User: How does this minibinder sit on its target, a sugar phosphate isomerase/epimerase from Cryobacterium?

Target: MSGSRPVFVNTMVYKEALDASTTVQADLVAEVLALGATGIEIRREYLSPEPAARREELLTIAGLATEAGVEVYYSVPESLFVDGEASPLLTGYLDEAATLGALSVKLNIGEPGDELTGLGNLVAALLAASARVTIENDQTARNGRLDVVAALLRDLRAQNVPIGYTFDAGNWLWAGVDPVAAARELGRYATVFHLKDIDRLGGLHSVLLDEGDVDWRSVLREIGTHVPVVLEYPIPDRATAASELAKIRRVLAEPTSD

Starting design: MEELERAIEELKAILRFLVQIMMDLLEEQRDSGGDDDELGEEANAVFEIAQVIAEELRALQKMQARIEVREYRRRRRRGDDD

Structure prediction before any mutation:
């Protein structure tokens, strides 16, 4: 379908209701469908900490998403690399993603160290995964530096590690990195785009698009409009969420030079 | 279902084996100072085979996931009747 590009809604959009326990992520599949989004990105931190209950919740979401025709991504706020090696918990997260029917799983970079070790096990796990796995730049001093993230992505690709990259537009500001400059250098690696705007003056927190300091339109154009876009910031109500989506779709509908 | 699970585990074992061969070839190339293009070509060939196996594995995993969702929904309907 030539004019339709994937836009996902991360359940962070509904943070207030989730934190207050007035909704659960399974109920948000219908909300995301009503907004006209392509899919939903489920956050692991809102799932039950008890494994059996978590599995039931993942299956419930998978069933509802399948019925609705809503695609699913999975966001895991845990490190891929622990002490220079692939996390021993990685396979468990991948199994959860499979149960959920997720197409993509995001992890944090963590601590890859100066020399990557255990790459064989990592490559095998990534190849065996039902979902595409990505790592994301974050707000930490190491993993928010452009040179550090660029070197890591280059090294992983050079060693045939089949891992994708989630570019987070806002996390760069914690390290004083210009998100547009980061997109120019790292956009070629991006397989998922986490979109947000950040107000630096107010203490580095998420705000609605165009209310902060991230030139997100330039970032989106630099990364390329074919990369799935995920809204990942709190939005107060459905009308506002629709307005935010409209801003994004307007950019995605712009003609490109052939 | 048990036949599908067995097939999935067998493909995972094959992938692990192929990846180990690839990594051994790359390590041997590094030990030779990086000059042995034949080792690099062999490692890439093994990786390509691993990717074909991974595609088959993903197809089986999709089938397994659909069956699991269907079974879960069937059990939920029975539980709702109780």

Expert: The binder's first helix lays Leu15, Val19 and Met23 against the target's helix from Leu119 to Ala128. Its second helix runs from Phe47, on target Leu127 and Asn160, to Tyr72 and Arg73, on the target helix spanning Arg55 to Glu67. All structures and outcomes here are computed predictions, not measurements.

User: What happens with arginine in place of binder Tyr72?

Expert: That is predicted to be damaging. Tyrosine packs against target Glu56, Leu59 and Thr60 and hydrogen-bonds to Thr60. Arginine offers only a salt bridge to Glu56, apparently a poor trade for the ring.

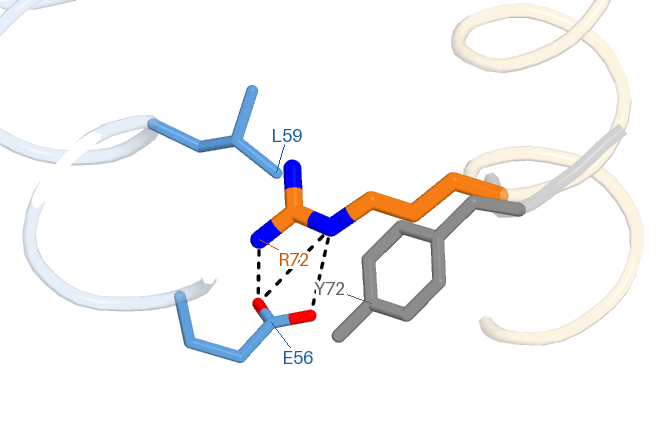
Arginine (orange) in place of Tyr72 (gray) by target Glu56 and Leu59 (blue), with the old binder overlaid on the new pose. In every panel, a dashed line is a polar contact in that particular model; some don't hold up in repeat predictions, and the text doesn't count them.

User: And isoleucine in place of binder Ala50?

Expert: This edit is predicted to be severely damaging. Both side chains only graze target Leu127, but binder Asn44 and Phe47 lose their hold on target Asn160. The branched bulk may disturb how the helix sits.

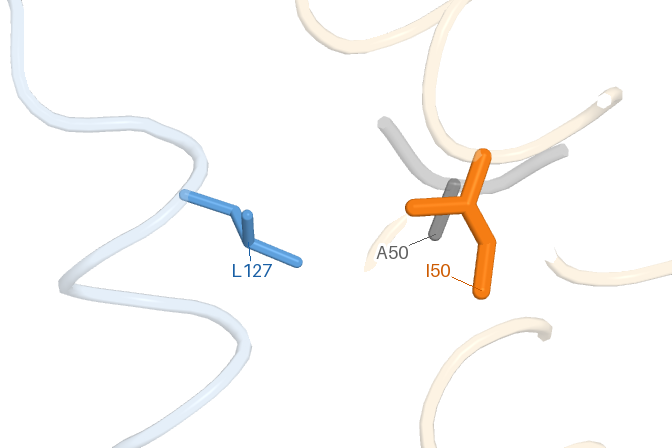
Isoleucine in place of Ala50, near target Leu127.

User: Lysine in place of binder Arg73?

Expert: It is predicted to be tolerated, with little change. Lysine keeps the salt bridge to target Glu67 and packs against Gly63 instead. Arginine stays.

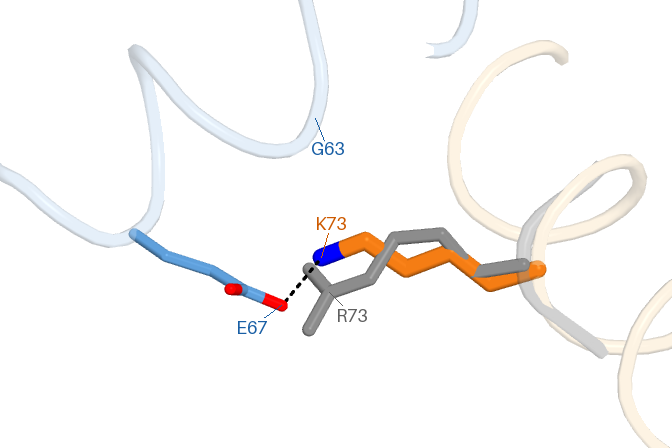
Lysine in place of Arg73, with target Gly63 and Glu67.

User: What about arginine in place of binder Phe47?

Expert: The prediction is that it is highly damaging. Phenylalanine rests on target Leu127 and Asn160, whereas arginine just brushes Asn160, and binder Asn44 loses its hydrogen bond there. A charged, flexible chain probably cannot stand in for the greasy ring.

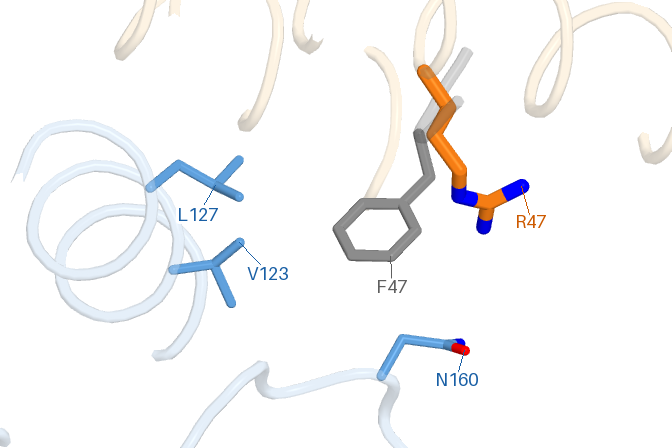
Arginine in place of Phe47, with target Val123, Leu127 and Asn160.

User: Methionine in place of binder Val19?

Expert: This variant is predicted to be very damaging. Valine nestles against target Gly120, Val123 and Ala124; with methionine, the binder cannot be placed reliably. There may be too little room for a longer chain, though no dependable contacts show this.

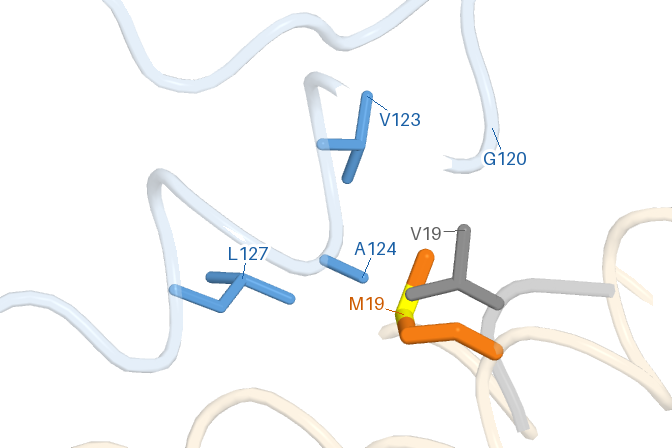
Methionine in place of Val19, with target Gly120, Val123, Ala124 and Leu127.

User: How does glycine in place of binder Ala54 fare?

Expert: It is predicted to be tolerated, without gain. Removing the methyl group leaves only a faint touch on target Leu127, so that packing seems dispensable. Alanine is kept.

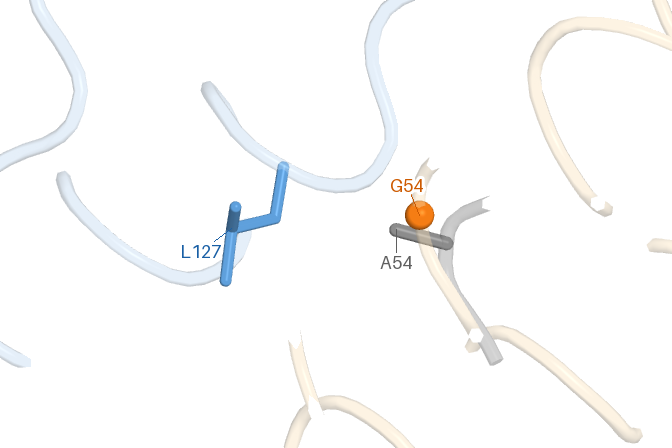
Glycine in place of Ala54, beside target Leu127.

User: Alanine in place of binder Arg58?

Expert: Here the edit is predicted to be damaging. Arginine hydrogen-bonds to the backbone of target Ala129, while alanine makes no lasting contact. Reaching that loop probably takes a long, polar side chain.

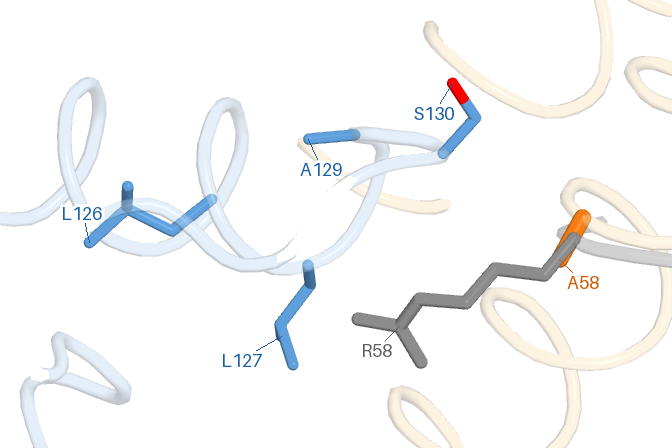
Alanine in place of Arg58, with target Leu126, Leu127, Ala129 and Ser130.

User: Histidine in place of binder Leu26?

Expert: Histidine is predicted to be advantageous, and this becomes the best design so far. Leucine has no consistent partner, but histidine packs against target Gln159 and hydrogen-bonds to Asn160, while binder Phe47 gains contact with target Pro162. A polar ring seems to suit these amide side chains.

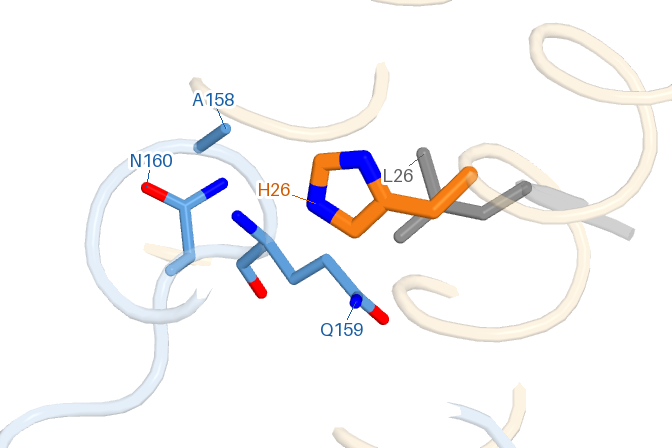
Histidine in place of Leu26, with target Ala158, Gln159 and Asn160.

User: Isoleucine in place of binder Val69?

Expert: Against the His26 design, it is predicted to be tolerated, making little difference. Valine skims target Leu59, Ala62 and Gly63; isoleucine settles on Ala62, apparently adding too little to matter. Valine remains.

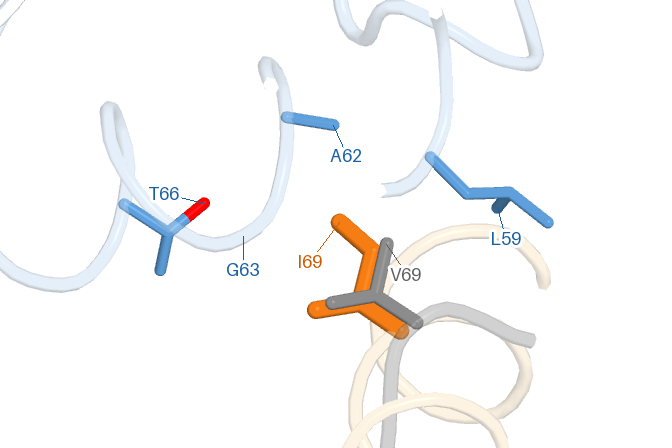
Isoleucine in place of Val69, with target Leu59, Ala62, Gly63 and Thr66.

User: What does asparagine in place of binder His26 do?

Expert: It is predicted to be damaging. The packing on target Gln159 and the hydrogen bond to Asn160 give way to a glancing contact with Asn160. Asparagine may lack the reach.

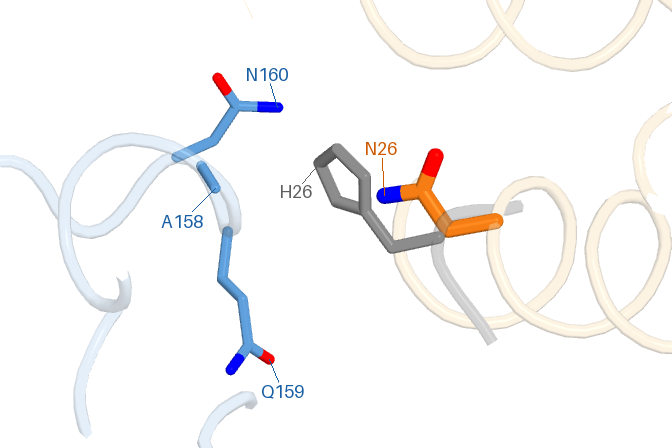
Asparagine in place of His26, with target Ala158, Gln159 and Asn160.

User: And tyrosine in place of binder His26?

Expert: That too is predicted to be damaging. Tyrosine keeps a hydrogen bond to target Asn160 but leaves Gln159, and binder Met22 and Phe47 slip off target Asn160 and Pro162, respectively. Histidine's fit, as well as its hydrogen bond, seems to matter, and it stays.

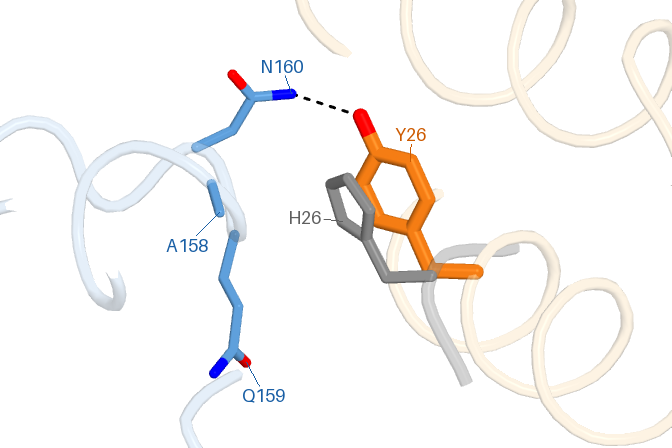
Tyrosine in place of His26, with target Ala158, Gln159 and Asn160.

User: Histidine in place of binder Ala65?

Expert: This variant is predicted to be advantageous and takes over as the best design so far, with His26 retained. Alanine hardly reaches target Ala98, whereas histidine packs against Thr99 and Gly101 and hydrogen-bonds to their backbone. It likely fills a gap while satisfying exposed backbone groups at a helix end.

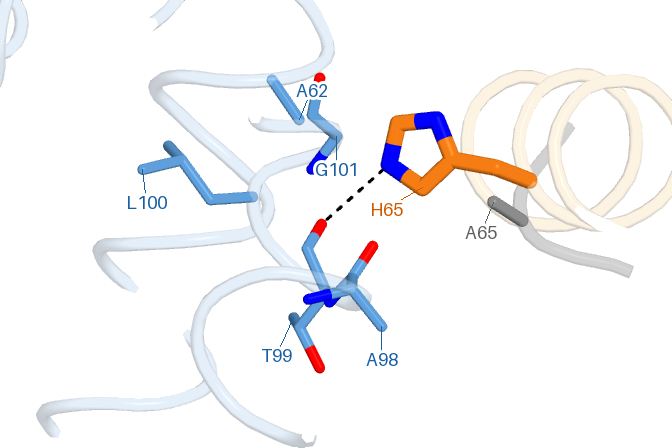
Histidine in place of Ala65, with target Ala62, Ala98, Thr99, Leu100 and Gly101.

User: Tyrosine in place of binder Arg73?

Expert: Relative to the design with both new histidines, it is predicted to be tolerated but is not adopted. Tyrosine keeps the packing on target Gly63 and gives up the salt bridge to Glu67, which appears to contribute little.

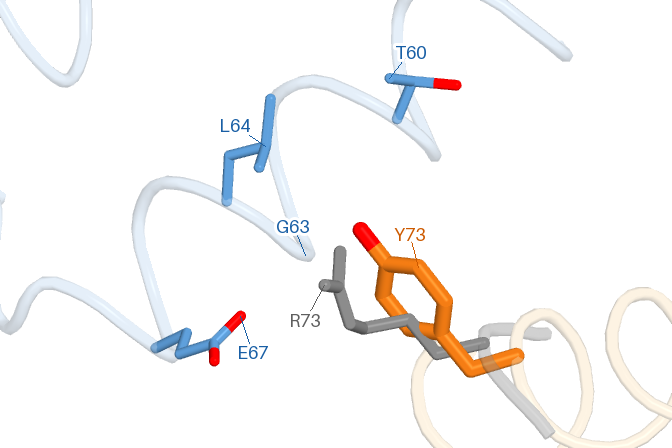
Tyrosine in place of Arg73, with target Thr60, Gly63, Leu64 and Glu67.

User: How about glutamate in place of binder Phe47?

Expert: Glutamate is predicted to be severely damaging. The ring's packing on target Asn160 and Pro162 dwindles to a light touch on Asn160, and binder Asn44 again loses its hydrogen bond. With either charge faring badly, this site probably needs nonpolar bulk.

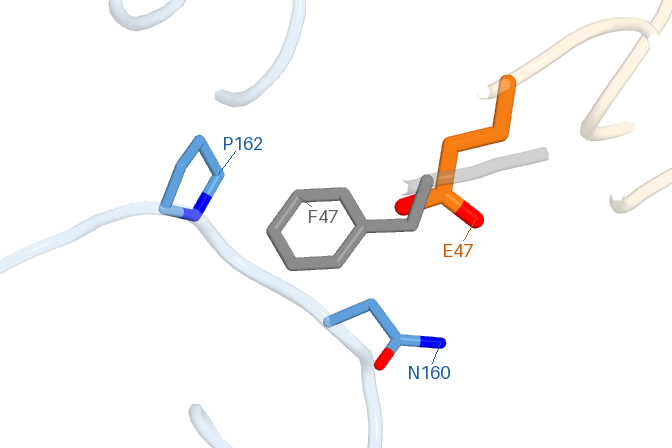
Glutamate in place of Phe47, with target Asn160 and Pro162.

User: Arginine in place of binder Gln51?

Expert: The edit is predicted to be tolerated, with no benefit. Glutamine only grazes target Leu127 and arginine finds no stable partner, suggesting a peripheral position. Glutamine is retained.

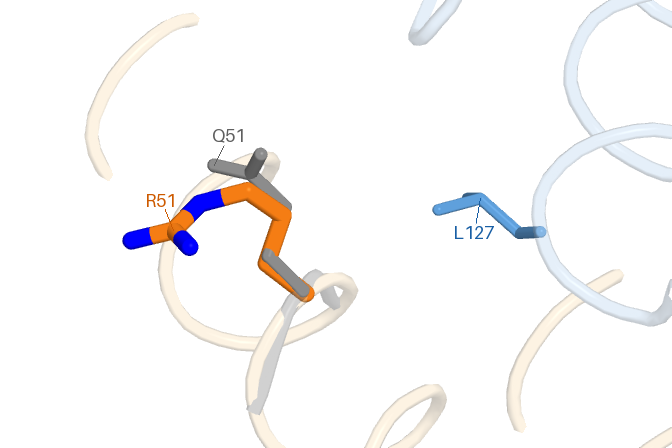
Arginine in place of Gln51, near target Leu127.

User: Glutamate in place of binder Arg73?

Expert: Reversing the charge is predicted to be tolerated, leaving the best design so far unchanged. Glutamate loses the salt bridge to target Glu67 and merely skims Gly63 and Leu64. As lysine and tyrosine also suggest, little seems to depend on this position.

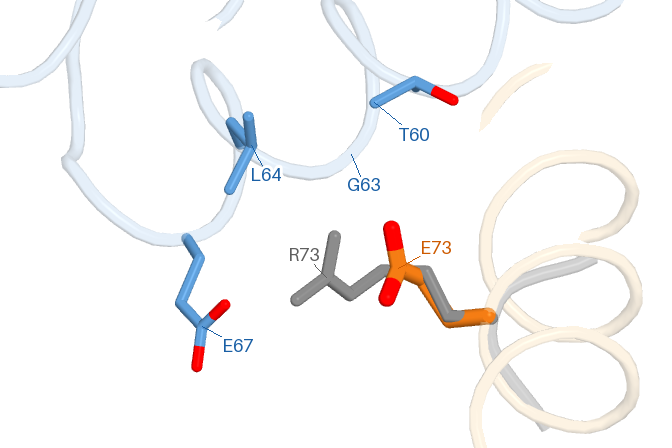
Glutamate in place of Arg73, with target Thr60, Gly63, Leu64 and Glu67.

User: Which design is best overall, and what does this target want?

Expert: The best has histidine in place of both Leu26 and Ala65. It is predicted to be far better than the start, with a confidently modelled interface.

Final design: MEELERAIEELKAILRFLVQIMMDLHEEQRDSGGDDDELGEEANAVFEIAQVIAEELRALQKMQHRIEVREYRRRRRRGDDD

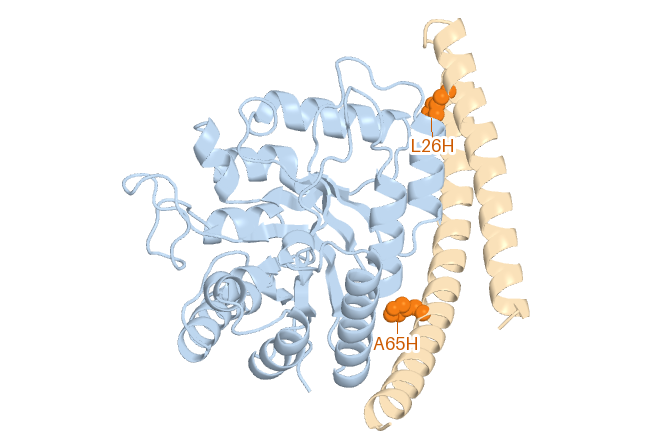
The final complex, with the target pale blue, the binder pale orange and the changed side chains as orange spheres.

The predictions favor a compact nonpolar residue at binder position 19, against target Gly120, Val123 and Ala124, and phenylalanine at 47, against target Asn160 and Pro162. Around these, they favor side chains that reach the target and hydrogen-bond: binder His26 to target Asn160, Arg58 to the backbone of target Ala129, His65 to that of target Thr99 and Gly101, and Tyr72 to target Thr60.

Binder positions 51, 54, 69 and especially 73 accept the changes tried. The predictions argue against extra length at 19, branched bulk at 50, charge at 47, asparagine or tyrosine at 26, shortening Arg58, and trading the ring of Tyr72 for a salt bridge.